# Mutating a nanobody against ribonuclease VapC

Target, ribonuclease VapC from Microbacteriaceae: MIIVDTNVWSESLRPQPDQAVLAWLREQHREAHLAVTTVHELQFGVLNMPEGARKESLERAVSRMLVQLAPRVISYDYAAAIAHAELRHHARETGRAISSEDGQILAIAALNGASIATRNVRDFDGFGVPIVNPWEAS

Starting binder, a 112-residue nanobody (VHH): EVQLVESGGGLVQAGGSLRLSCVASGIDSRLNLMAWYRQPPGNERDWVATILTSGTNYADSVKGRFTVSRDNAKNTLYLQMNSLEPEDTATYYCWDTLRRIWGQGTLVTVSS

The site was a mostly helical patch of the target, with hydrophobic A79, I82, A83, L87 and L111, acidic E86, and loop glycines G113 and G128. The binder's CDR1 lay against target A83, E86 and L87, its CDR2 reached from E86 across to L111 and N112, and its CDR3 touched H90 and G128.

Every structure and outcome here was computed, and none was measured in the lab. Numbering runs sequentially along each chain, not by an antibody scheme. All mutations were in the binder, and each mutant was compared with the parent sequence, meaning the best design up to then.

## 1. L33I and L52E

For the L33I/L52E mutant, the predicted strength of binding shrank sharply. Binder L33 had rested on target A83 and L87, with a backbone hydrogen bond to E86, while binder L52 lay against A79, I82, A83 and L111. The mutant could not be placed reliably. A carboxylate in that greasy patch was a plausible culprit, though the branched isoleucine may also have fitted badly.

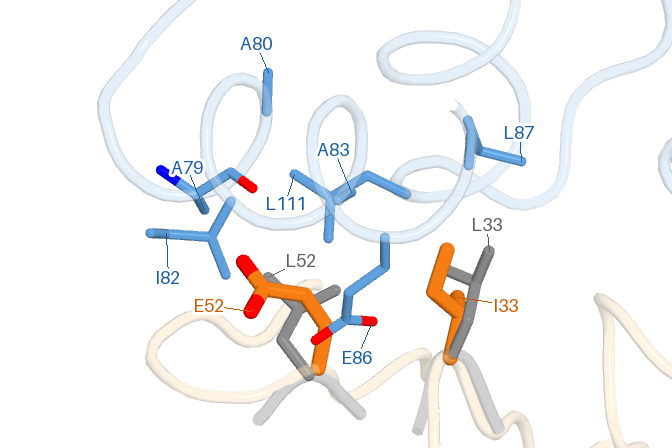
L52E and L33I near target I82, A83, E86 and L87, with old side chains in gray, new ones in orange and target residues in blue. In every panel, a dashed line is a polar contact in that particular model; a bond that most other predictions lack is treated as absent in the text.

## 2. N32R and S54T

For binding to the target, N32R with S54T was predicted to be beneficial. In CDR1, N32 had leaned on target E86, whereas the longer, positive arginine formed a salt bridge with target E93. Position 54 only grazed target I82 as either serine or threonine, and binder L52 lost contact with target L111. The salt bridge seemed the likelier source of the gain, but neither mutation was tested alone. Both entered the parent sequence.

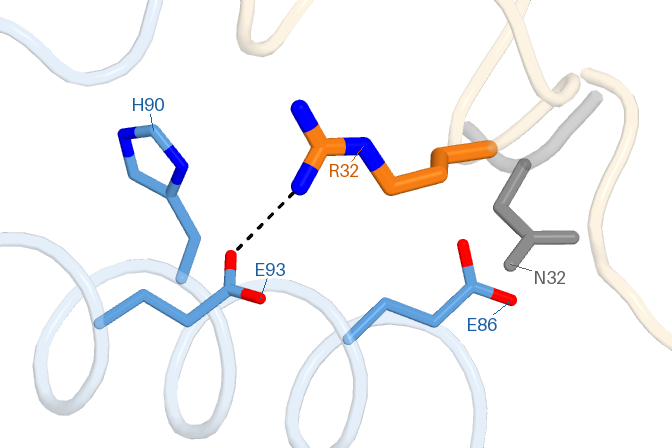
N32R with target E86, H90 and E93.

## 3. N57S

Next came N57S, whose modelled binding was far weaker than that of the parent sequence. In CDR2, N57 had hydrogen-bonded to target N112 and the backbone of L111, while also lying against L111. With serine, no trustworthy complex emerged. Serine can hydrogen-bond too, but it was probably too short to reach those partners.

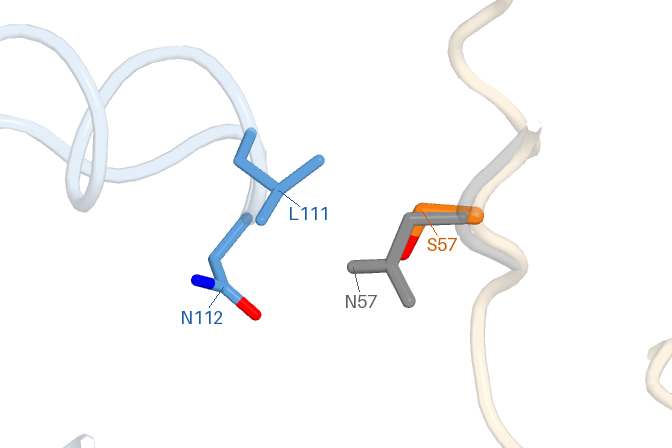
N57S, laid onto the earlier design's pose, beside target L111 and N112.

## 4. T50Y and T97Y

Given T50Y and T97Y, predicted binding dropped steeply. Binder T50 had sat against target L111 and hydrogen-bonded to the backbone of A110 and L111, and binder T97 had rested on target G128. The model found no convincing arrangement for the mutant. Both threonines lay close to the target's main chain, where an aromatic ring may simply not have had room.

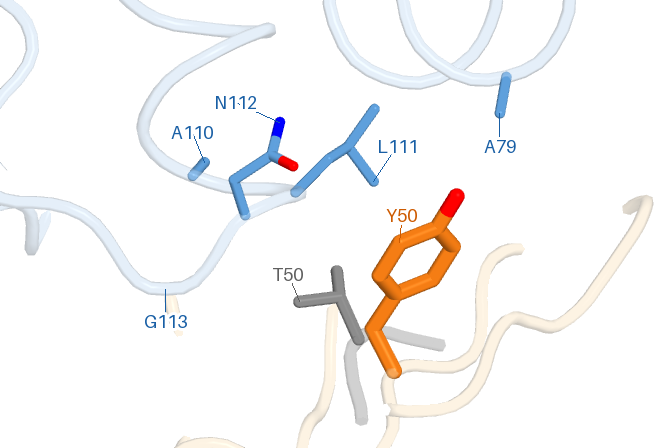
T50Y with target A79, A110, L111, N112 and G113.

## 5. L52A

Per the model, L52A boosted affinity for the target. The leucine in CDR2 had touched target A79, I82 and A83, and alanine kept I82 and A83. Elsewhere, binder T54 gained a hydrogen bond to target Y78 and binder R100 reached target G126, although binder T50 lost its bond to the L111 backbone. The smaller side chain probably let the nanobody settle differently against the helix, which outweighed the lost packing. L52A was carried forward.

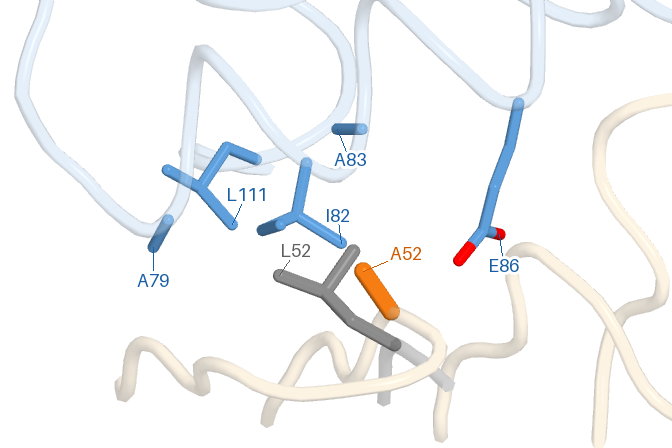
L52A among target A79, I82, A83, E86 and L111.

## 6. L33G and A52T

In the modelled complex, L33G with A52T was a strongly affinity-reducing change. Binder L33 had contacted target A83 and bonded to E86 through its backbone, while binder A52 fitted against I82 and A83. The mutant's placement was too uncertain to interpret. Glycine removed a hydrophobic side chain and loosened the backbone, and threonine added branching where alanine had sufficed. Either could have done the damage.

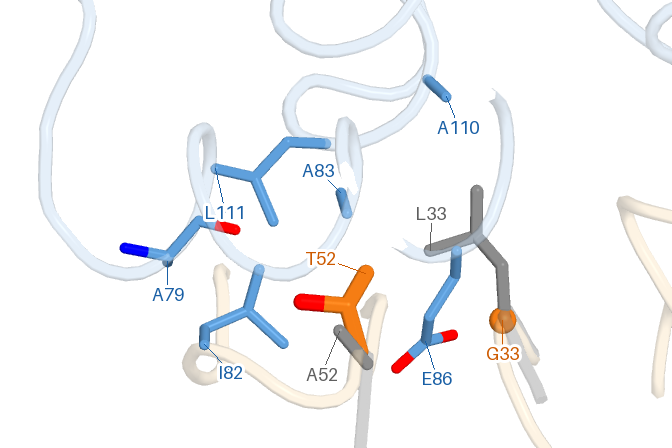
A52T and L33G, laid onto the earlier design's pose, near target I82, A83, E86 and L111.

## 7. T54Q and L98H

For the T54Q/L98H mutant, the computed strength of binding fell a long way. The contacts did not explain this. Binder Q54 kept the hydrogen bond to target Y78 and added contact with I82, and H98 in CDR3 touched target E86, L87 and H90 just as leucine had. A polar ring may have suited the surface around L87 less well, but that was only a guess.

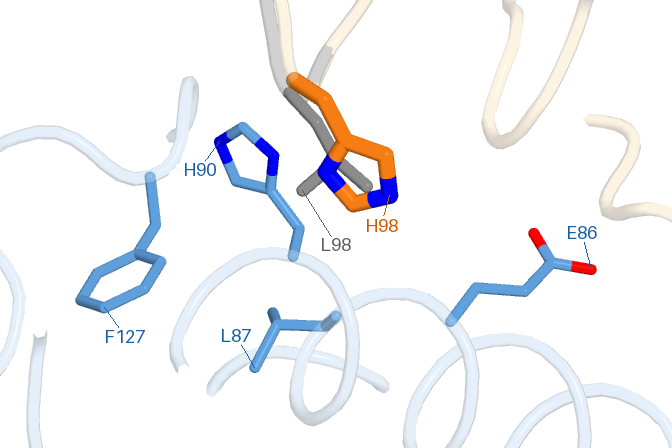
L98H with target E86, L87, H90 and F127.

## 8. T53I and T54A

T53I with T54A was predicted to be harmful to binding. Binder T53 had hydrogen-bonded to target E86 through both backbone and side chain. Isoleucine kept the backbone bond but put hydrocarbon against the acid. Binder A54 touched target I82 but could not bond to Y78. Either lost hydroxyl might have mattered, as might the extra bulk beside E86.

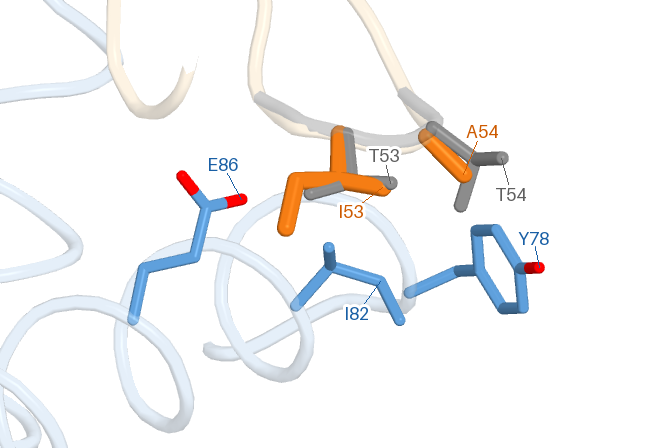
T53I and T54A with target Y78, I82 and E86.

## 9. N57D and T97Q

The N57D/T97Q mutant had much weaker predicted binding than the parent sequence, and it yielded no dependable complex. Binder N57 had been bonded to target N112 and the L111 backbone, and binder T97 had lain on target G128. Aspartate has asparagine's shape but is negative and cannot donate a hydrogen bond, which could explain the loss. The longer glutamine may also have crowded G128.

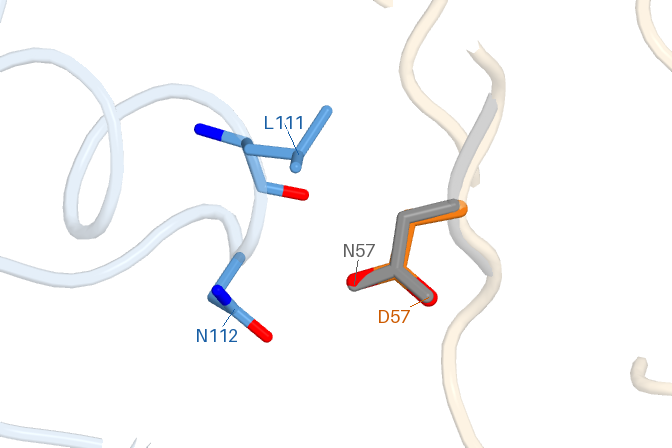
N57D, laid onto the earlier design's pose, beside target L111 and N112.

## 10. T53G and N57R

With T53G and N57R, modelled binding rose. Binder R57 gave up the bond to the target's L111 backbone, but it still lay against L111, still bonded to N112, and added a salt bridge with D77. Binder G53 lost threonine's bonds to target E86 and merely brushed I82.

The neighbours shifted too. Binder R32 came against target E86, binder L33 lost its backbone bond to E86, and binder T50 switched its hydrogen bond from the target's A110 backbone to that of L111. A long, positive hydrogen-bond donor at 57 would fit the earlier results with serine and aspartate, but the glycine's share could not be separated. Both mutations joined the parent sequence.

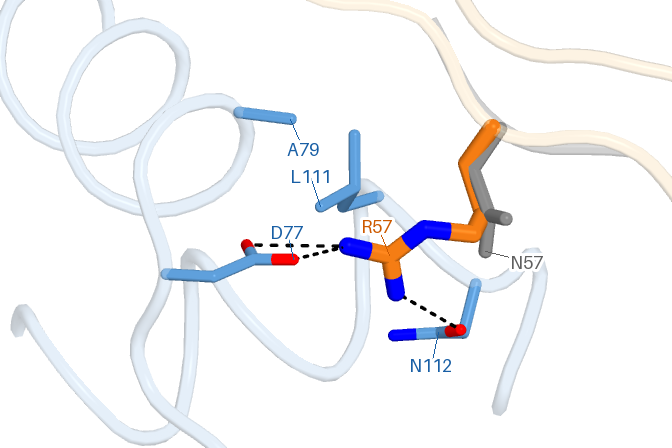
N57R with target D77, A79, L111 and N112.

## 11. T56I

According to the model, T56I left affinity about where it was. This CDR2 position only skimmed target A79 with either side chain, so added hydrophobicity probably had little to work on. Binder T54 gained some packing against target Y78, to no evident benefit. The parent sequence kept T56.

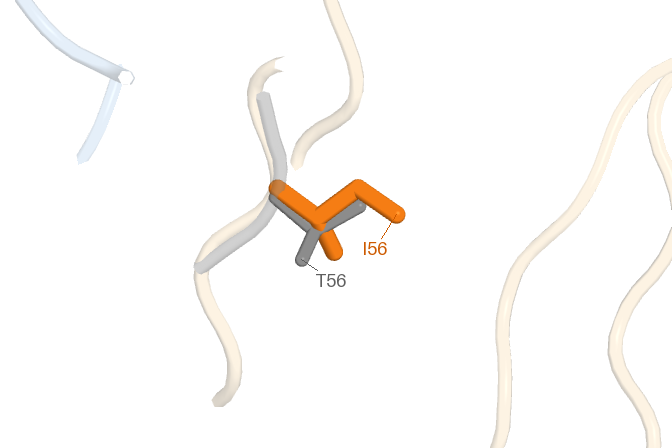
T56I, with no target residue close enough to be drawn.

## 12. R32Y and G53L

R32Y with G53L was computed to be an affinity-reducing change. Binder Y32 still touched target E86 but could not replace arginine's salt bridge to E93. Binder L53 pressed against E86 and bonded to it through the backbone, while binder L33 regained its own backbone bond to E86 and lost target L87. The added bonds apparently did not make up for the missing charge pair, the lost packing or the bulk beside E86.

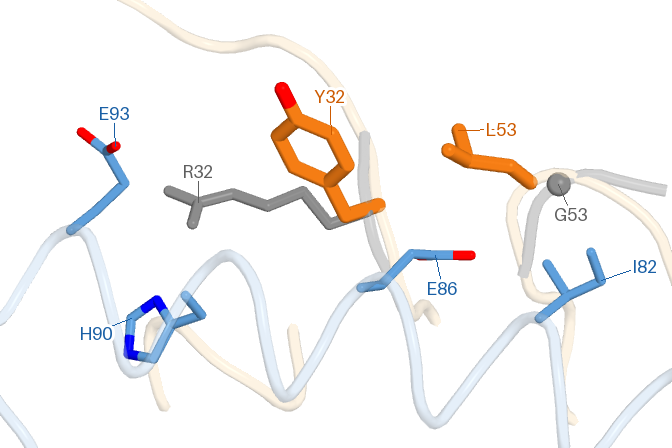
R32Y and G53L with target I82, E86, H90 and E93.

## 13. R32F and T50I

For the R32F/T50I mutant, predicted binding strength shrank greatly. Binder F32 lay on target E86 and H89, without the E93 salt bridge. Binder I50 still touched target L111 but had no hydroxyl for its backbone. Binder L33 also lost target L87.

New interactions did appear: a salt bridge from binder R70 to target E86, and backbone bonds from binder L33 to E86 and binder L98 to H90. They evidently did not compensate, and the loss could not be pinned on either mutation alone.

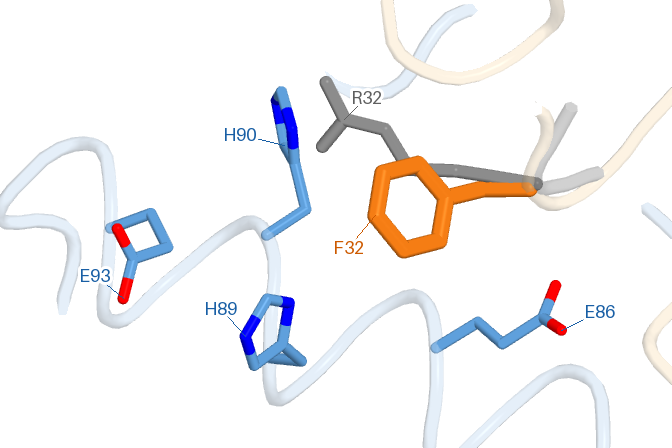
R32F with target E86, H89, H90 and E93.

## 14. L98N

L98N was harmful to predicted binding. In CDR3, leucine had spanned target E86, L87 and H90. Asparagine kept only H90, adding a backbone hydrogen bond to it, and binder R32 lost its salt bridge to target E93. Together with the histidine mutant, this suggested that position 98 preferred a hydrophobic side chain, which may also have helped hold CDR1 in place.

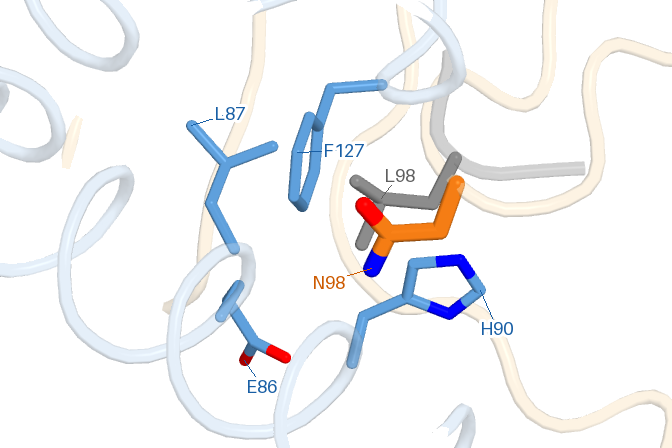
L98N with target E86, L87, H90 and F127.

## 15. A52L and R100K

With A52L and R100K, modelled binding was far weaker than that of the parent sequence. The restored binder L52 moved off target I82 to touch A83, E86 and L87. Binder K100 hardly reached target G128, whereas arginine had covered G126 and G128.

Binder L98 picked up target F127, but binder R32, L33 and T54 lost their respective contacts with target E86, L87 and Y78. This looked like a reversal of the L52A benefit, although losing arginine's broad, flat tip may have contributed.

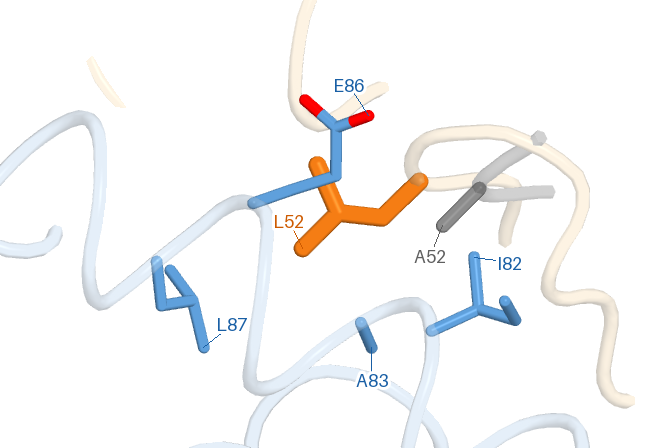
A52L with target I82, A83, E86 and L87.

## What this target wants from a binder

The best design was mutant 10, carrying N32R, L52A, T53G, S54T and N57R. Its interface was confidently modelled, and its predicted binding was far stronger than that of the starting binder.

Final sequence: EVQLVESGGGLVQAGGSLRLSCVASGIDSRLRLMAWYRQPPGNERDWVATIAGTGTRYADSVKGRFTVSRDNAKNTLYLQMNSLEPEDTATYYCWDTLRRIWGQGTLVTVSS

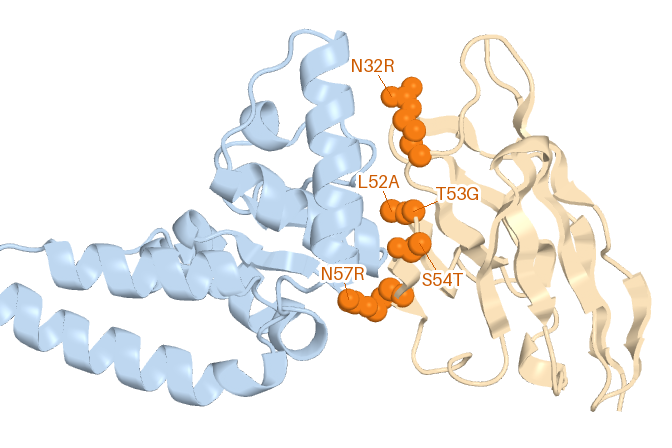
The whole final complex, with the target in pale blue, the binder in pale orange and side chains that differ from the start as orange spheres.

The predictions favored arginines facing the target's acids: binder R32 paired with E93, R57 with D77, and the unmutated R30 with E86. Between them, they favored a small alanine at binder position 52 against target I82 and A83, with leucines at 33 and 98 covering L87. Threonines at binder positions 50 and 54 supplied hydrogen bonds to the target's L111 backbone and Y78. Binder W47 lay on target N112 and G113, and binder W95, T97 and R100 covered G128.

The predictions argued against shortening position 57 or making 98 polar. Less certainly, since these came from paired mutations, they disfavored aromatics at 32, acids at 52 or 57, larger side chains at 50, 52, 53 or 97, and replacing L33. Position 56 seemed to matter little.